The target was the bacteriocin immunity protein of Streptococcus hyointestinalis.

Target sequence: MKEKETALLMLDNLLADQTIQDNPTLYQLFELGRKRVQNVQKEPELNMVLASISSDLSRYLMLHKYKAPQSAISFGYWVSKYPHKWQGFFPTLQMLAMSLLGMFK

Starting nanobody, numbered sequentially rather than by an antibody scheme: QVQLVESGGGLVQAGGSLRLSCAASRSISNIDYMGWYRQAPGKQRELVADINLVGIADYADSVKGRFTIARDNAKNTAYLQMNSLKPEDTAVYYCNAVLYSGIPRELWGQGTQVTVSS

This is the structural model for those sequences.
Amino acid sequence: MKEKETALLMLDNLLADQTIQDNPTLYQLFELGRKRVQNVQKEPELNMVLASISSDLSRYLMLHKYKAPQSAISFGYWVSKYPHKWQGFFPTLQMLAMSLLGMFK
Amino acid sequence: QVQLVESGGGLVQAGGSLRLSCAASRSISNIDYMGWYRQAPGKQRELVADINLVGIADYADSVKGRFTIARDNAKNTAYLQMNSLKPEDTAVYYCNAVLYSGIPRELWGQGTQVTVSS
Repeated sequence: MKEKETALLMLDNLLADQTIQDNPTLYQLFELGRKRVQNVQKEPELNMVLASISSDLSRYLMLHKYKAPQSAISFGYWVSKYPHKWQGFFPTLQMLAMSLLGMFK
Repeated sequence: QVQLVESGGGLVQAGGSLRLSCAASRSISNIDYMGWYRQAPGKQRELVADINLVGIADYADSVKGRFTIARDNAKNTAYLQMNSLKPEDTAVYYCNAVLYSGIPRELWGQGTQVTVSS
């Protein structure tokens, strides 16, 4: 899957980013995310895993007053394009990413 | 249907401590995150602490060093130890759980009142 390879490349770049390496919570979040992506066999699984990473990043942002390294924010924008249909999940990163884009004009 | 049940809230004087508990009404496996939100009158609900399946915890700056989250996976229970309480900690505290495996779900408790008097 081309999207799986893209996600792995982006996660590898995040894990190599010094601002992520200096943040153990985000490093662990993306490391677990990468392991989940690596194990995906089919496209529906990939969408679920990407949505889980989006959810995890949203929880981090809520705890940290919506402050994060720019590389994590940029990844958040990319992963928010993957829609999810999870029943009962709290509205999350896609709305936040769009709001942050509006703030930086 | 699985429900989360909070307990341990109440009235306490500033500087005091409370321990909140949150248990699932039925056994469930593989809860990826358990956490606590709070909502004070006139304010938005905020996440104050969470803990993942392997026991890694994270905290909002406003409670870091005073609150400790823990989980007992065998009991599907999370605990929030709240020390050095301040009047600003007065809120309804809501337990939350997130599961990604199987049918992905997010579960909420009904809330427990914490009131810190000066």

All structures and outcomes here were computed predictions, untested by experiment.

## Mutant 1: positions 96 and 100

N96→K/Y100→W altered the binder's CDR3. N96 had hydrogen-bonded to target R59, while Y100 had bonded to target S52, S55 and D56 and rested against W86. With these mutations built in, the binder was predicted to be a far looser partner. No reliable pose emerged. Lysine may have repelled the arginine, or tryptophan may have fitted poorly among the polar groups.

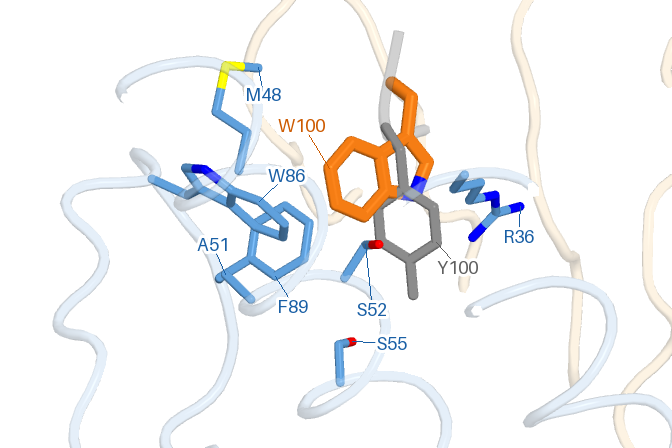
Y100→W near target S52, S55 and W86, with the old side chain gray, the new one orange and target residues blue. Each close-up shows one of several predicted models, with close polar atoms joined by dashes; the discussion ignores those that don't recur across predictions.

## Mutant 2: positions 100 and 106

Y100→F/E106→K removed the tyrosine's hydroxyl and reversed the charge of a CDR3 glutamate lying against target F89. The bottom line was poorer predicted binding. The complex could not be modelled confidently, and the cost could not be assigned to either mutation.

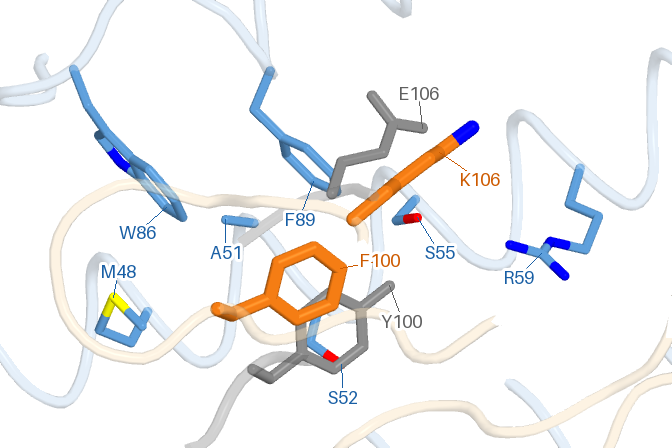
Y100→F/E106→K with target S52, S55, R59 and F89.

## Mutant 3: positions 104 and 106

P104→G/E106→D replaced a CDR3 proline touching target M48 and W86, and shortened the glutamate beside target F89. When binding was computed, the pair hurt it severely. The binder's placement was uncertain, leaving a floppier loop and a shorter reach as possible causes.

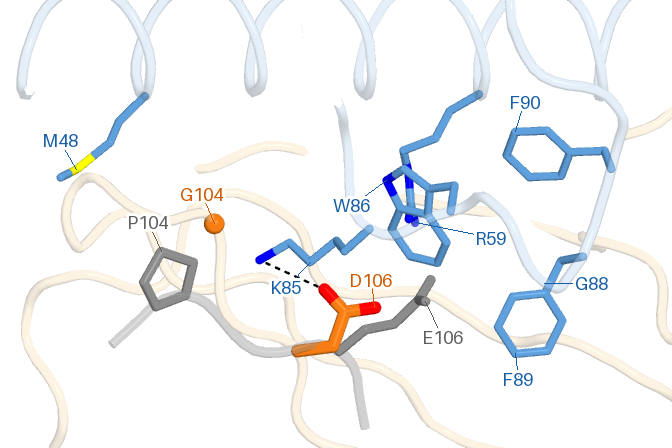
P104→G/E106→D with target M48, W86 and F89.

## Mutant 4: position 106

E106→N alone put a shorter, neutral amide in place of the glutamate against target F89. Against the best design so far, still the starting one, it likely lost heavily on predicted binding. No dependable pose resulted, but glutamate's charge, length or both appeared to matter.

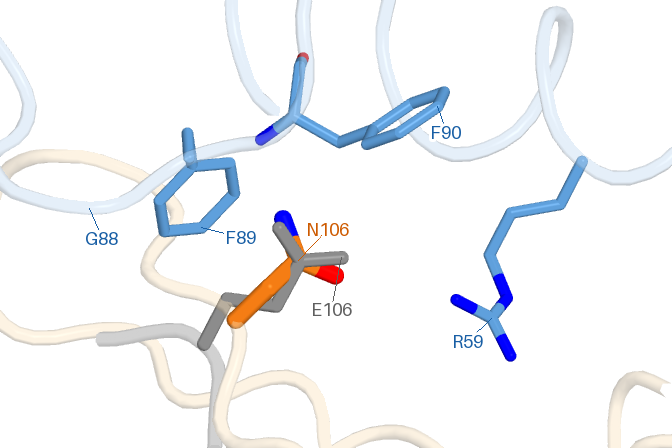
E106→N with target R59, F89 and F90.

## Mutant 5: position 104

P104→E exchanged the proline against target M48 and W86 for a flexible acid. With this mutation, predicted binding improved greatly, and it was carried forward.

The pose shifted. Binder E104 hydrogen-bonded to target S55 and W86 and, through its backbone, to K85. Binder N52 gained a bond to target Q28, while binder Y100 lost its bond to target D56. The new bonds probably outweighed the cost of bringing binder E104 and D32 near that same acidic residue.

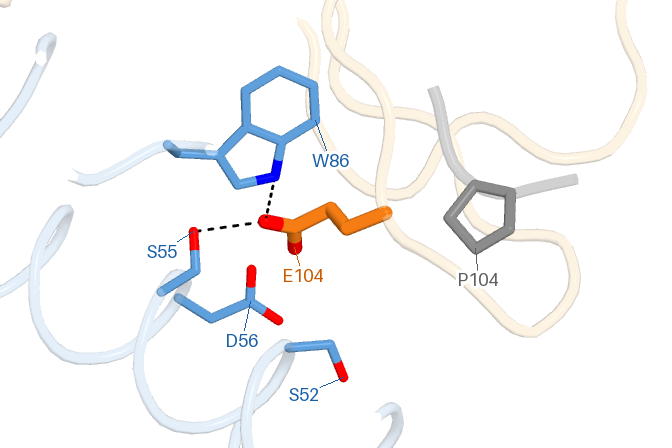
P104→E with target S52, S55, D56 and W86.

## Mutant 6: positions 33 and 56

Y33→F/I56→H changed a CDR1 tyrosine against target D56 and a CDR2 isoleucine against target P24. Per the model, the pair probably lowered affinity sharply. Binder H56 hydrogen-bonded to target T25, but binder F33 only grazed target D56 and R59, and binder E104 lost its bond to target W86. A wholly nonpolar ring may have suited the charged patch poorly, though the histidine could also have contributed.

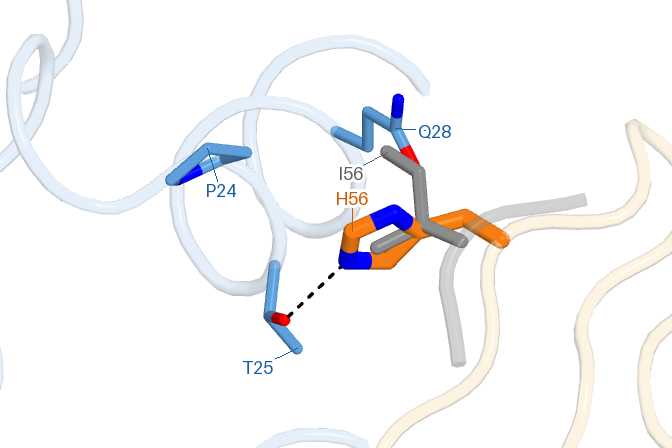
I56→H with target P24, T25 and Q28.

## Mutant 7: positions 33 and 106

Y33→F/E106→N altered the tyrosine on target D56 and the glutamate, which now formed a salt bridge with target R59 and touched W86. So engineered, the binder was expected to be a much looser partner. No trustworthy pose was found. Removing the salt bridge was a plausible cause, although it was not isolated here.

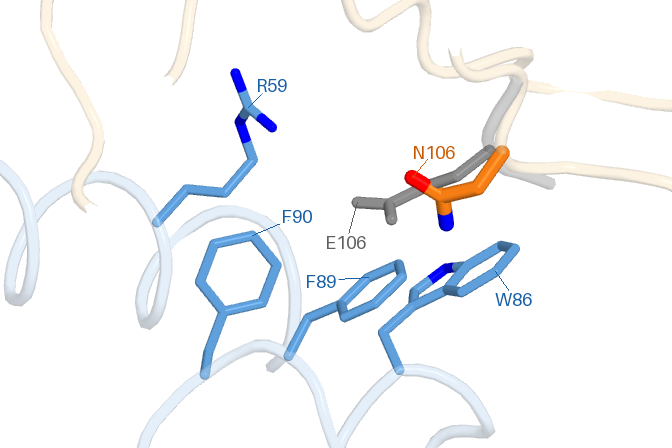
E106→N with target R59, W86 and F89.

## Mutant 8: positions 105 and 106

R105→W/E106→M made two charged CDR3 residues hydrophobic. The arginine had only brushed target K85, whereas the glutamate had paired with target R59. The net result was far poorer modelled binding. The tryptophan found no steady partner, the methionine scarcely reached target R59, and binder E104 lost its bonds to target K85 and W86. Hydrophobic bulk apparently could not replace this polar network.

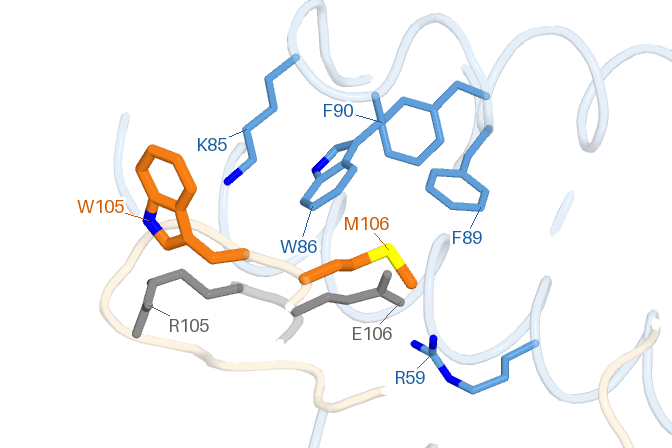
R105→W/E106→M with target R59, K85 and W86.

## Mutant 9: positions 33, 52 and 98

Y33→N/N52→S/V98→Y spanned all three binder loops. Y33 had touched target D56, N52 had hydrogen-bonded to target Q28, and V98 had rested on target R59. Evaluated computationally, the combination hurt binding badly. Without a reliable pose, contacts could not explain the loss.

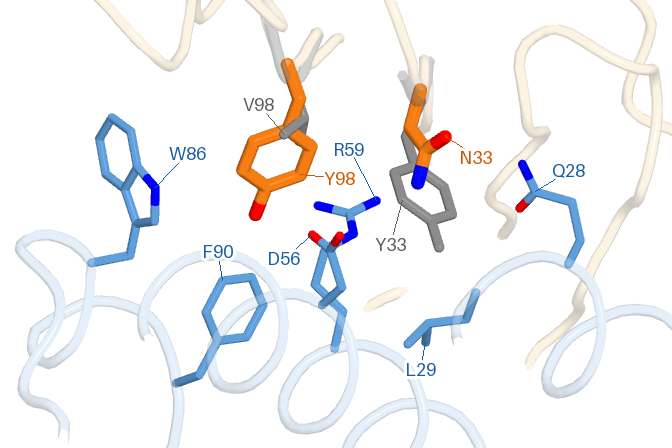
Y33→N/V98→Y with target Q28, D56 and R59.

## Mutant 10: positions 53, 96 and 98

In L53→M/N96→W/V98→A, the leucine had lightly touched target Q28 and L32, the asparagine had grazed target R59, and the valine had lain against that arginine. Compared with the best design so far, this mutant likely lost on predicted binding by a wide margin.

The methionine settled on target L32 and the tryptophan on target R59, which the alanine hardly reached. Binder E104 gained a salt bridge to that arginine but lost its bond to target W86, and binder N52 let go of target Q28. The new contacts seemingly failed to repay the lost hydrogen bonds.

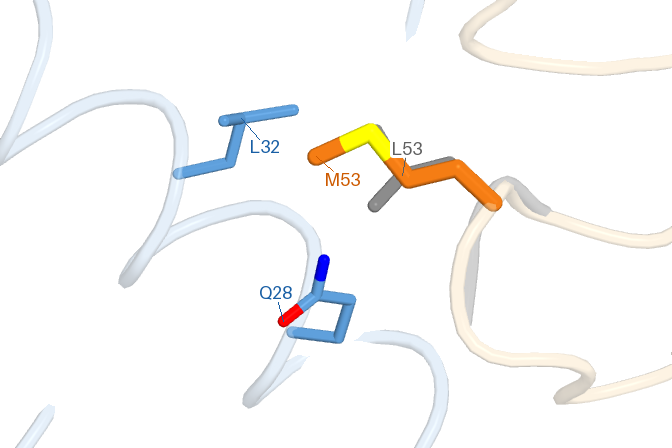
L53→M with target Q28 and L32.

## Mutant 11: position 33

Y33→V replaced the ring against target D56 with a small branched side chain. In this case, predicted binding suffered. Valine made no lasting target contact, and binder E104 gained a salt bridge to target R59 while losing its backbone bond to target K85. Valine was probably too short and nonpolar for this site.

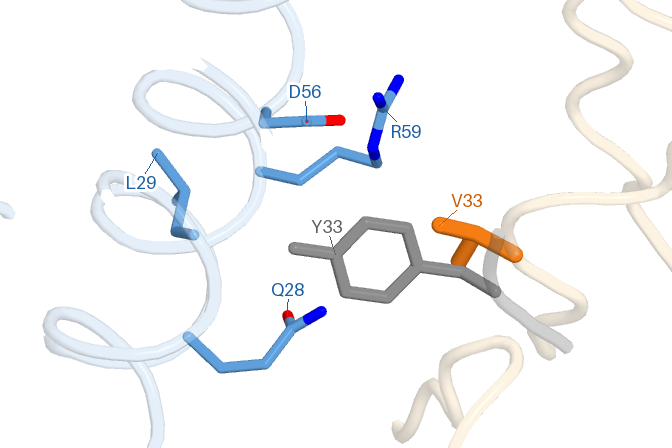
Y33→V with target Q28, D56 and R59.

## Mutant 12: position 59

Y59→R changed a binder CDR2 residue in marginal contact with target L63 and H64. According to the model, it probably lowered affinity. The arginine remained just as peripheral. Elsewhere, binder Y33 gained a hydrogen bond to target D56, but binder D32 lost its salt bridge to target R36 and binder N52 its bond to target Q28, suggesting an indirect effect.

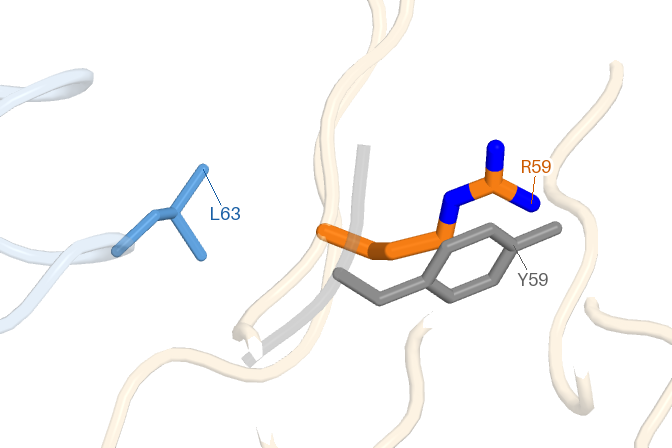
Y59→R beside target L63.

## Mutant 13: positions 33 and 54

Y33→H/V54→D replaced the tyrosine on target D56 and a CDR2 valine on target Q28. With both built in, the binder was predicted to be a tighter partner, and they joined P104→E in the best design so far.

The pose shifted again. Binder H33 hydrogen-bonded to target S55 and D56 and lay against R59, while binder D54 touched target L32. Binder D32 traded its salt bridge with target R36 for a hydrogen bond to target S52. A compact polar ring plausibly suited this patch better than phenylalanine or valine had, although neither mutation was tried alone.

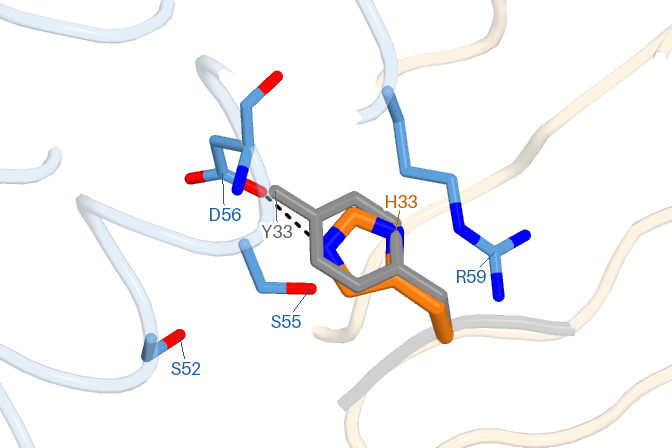
Y33→H with target S52, S55, D56 and R59.

## Mutant 14: positions 54, 102 and 103

D54→L/G102→P/I103→R changed the aspartate on target L32 and two CDR3 residues that had only skimmed target W86. The upshot was improved predicted binding, and all three were kept.

The leucine stayed on target L32, the proline met target M48, and the arginine just brushed target G88 and F90. Binder E104 moved from target F89 to F90 and P91, bonding to the backbone of T92. Proline may have stiffened the loop while adding a nonpolar contact, but the credit belonged to the set.

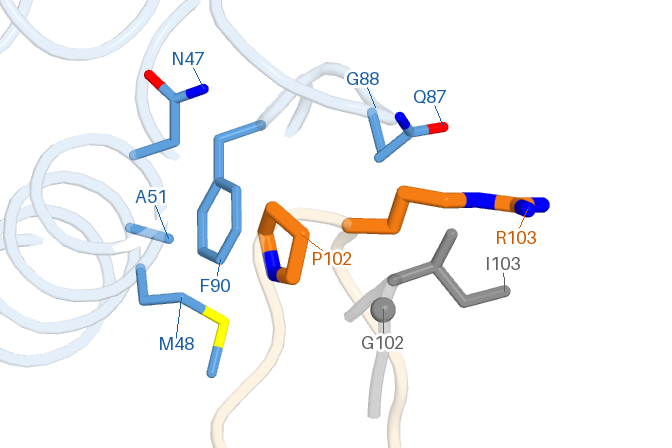
G102→P/I103→R with target M48, G88 and F90.

## Mutant 15: positions 34 and 54

M34→G/L54→D removed a CDR1 side chain from a residue hardly touching target R59 and restored the acid beside target L32. On evaluation, the pair neither clearly helped nor hurt predicted binding, and it was not kept. The glycine stayed marginal, while the aspartate held on to target L32 and added a salt bridge to R36. That gain may have been offset as binder E104 lost contact with target F90 and P91.

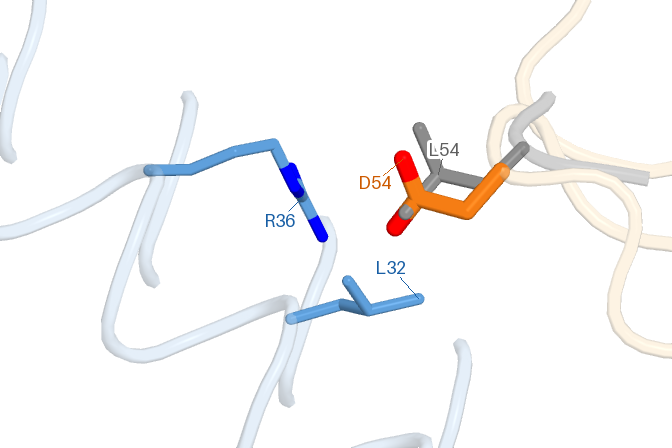
L54→D with target L32 and R36.

## Mutant 16: positions 34 and 106

M34→G/E106→K combined the same truncation near target R59 with charge reversal at a glutamate that no longer had a steady target contact. Against the best design so far, it likely lost heavily on computed binding. Neither new residue engaged the target firmly, yet binder P102 left target M48 and binder E104 left target F90 and P91. Since glycine had been tolerated in the previous mutant, lysine was the likelier cause, perhaps by disturbing CDR3.

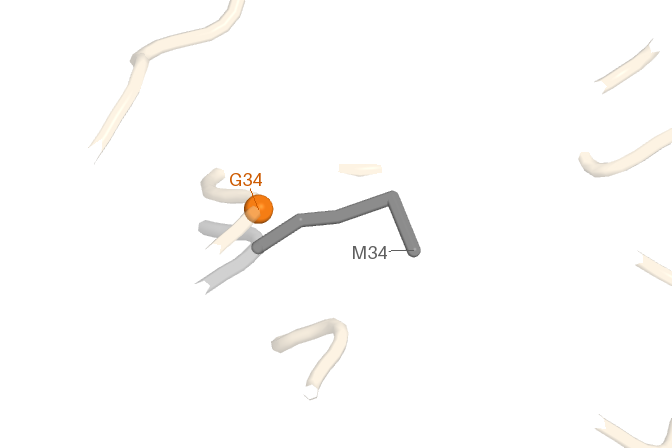
M34→G, with no target residue near enough to be drawn.

## Mutant 17: positions 54 and 100

L54→P/Y100→N replaced the leucine on target L32 and the tyrosine, now against target M48 and S52. As for predicted binding, it was essentially unaffected, and the pair was not adopted. Proline retained the contact with target L32, and asparagine hydrogen-bonded to target S52 and the M48 backbone. Those bonds may have compensated for the missing ring and for binder P102 parting from target M48.

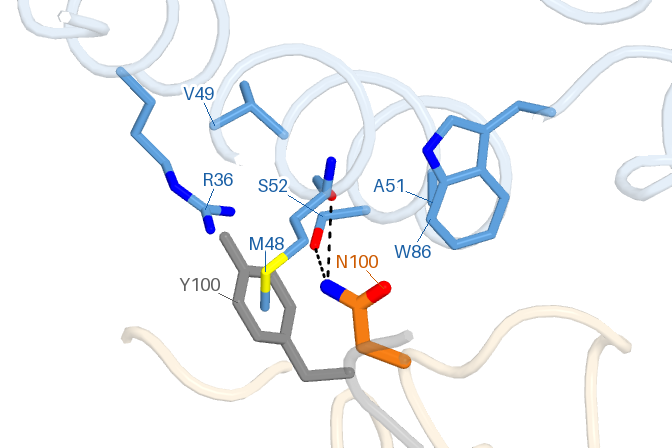
Y100→N with target M48, V49 and S52.

## The resulting design

The best design overall was mutant 14, carrying Y33→H/V54→L/G102→P/I103→R/P104→E relative to the start. It was predicted to bind far better than the starting nanobody, with a confidently modelled interface.

Final sequence: QVQLVESGGGLVQAGGSLRLSCAASRSISNIDHMGWYRQAPGKQRELVADINLLGIADYADSVKGRFTIARDNAKNTAYLQMNSLKPEDTAVYYCNAVLYSPRERELWGQGTQVTVSS

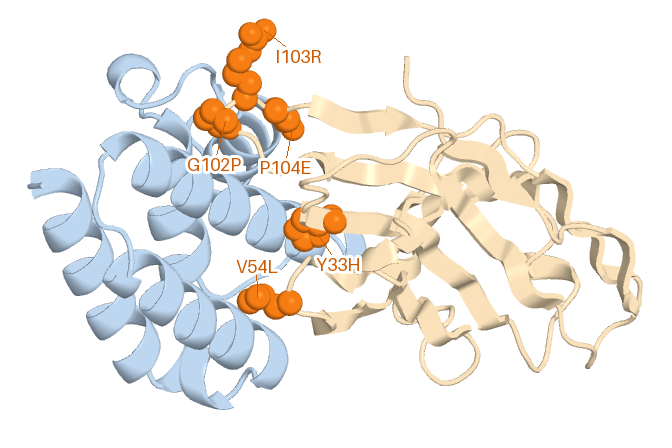
The whole final complex, with the target pale blue, the binder pale orange and the side chains that differ from the start as orange spheres.

The predictions favored polar partners for target S55, D56 and R59, supplied by binder H33, D50, N52 and N96. Around them lay nonpolar contacts: binder L47 on target M62 and L63, binder I56 on target L29 and L32, and binder P102 on target M48. Glutamate at binder position 104 gave the only gain traced to a single mutation, and it finally lay along target F90, P91 and T92.

Binder position 54 appeared permissive, meeting target L32 with leucine, aspartate or proline, and position 100 accepted tyrosine or a hydrogen-bonding asparagine in the final background. The predictions disfavored mutants with a purely nonpolar residue at binder position 33, larger residues at 96 or arginine at 59, though several of these changes came only in combination. Every mutant that replaced binder E106 fared worse, even once it had no steady target contact, so the predictions favored keeping that glutamate.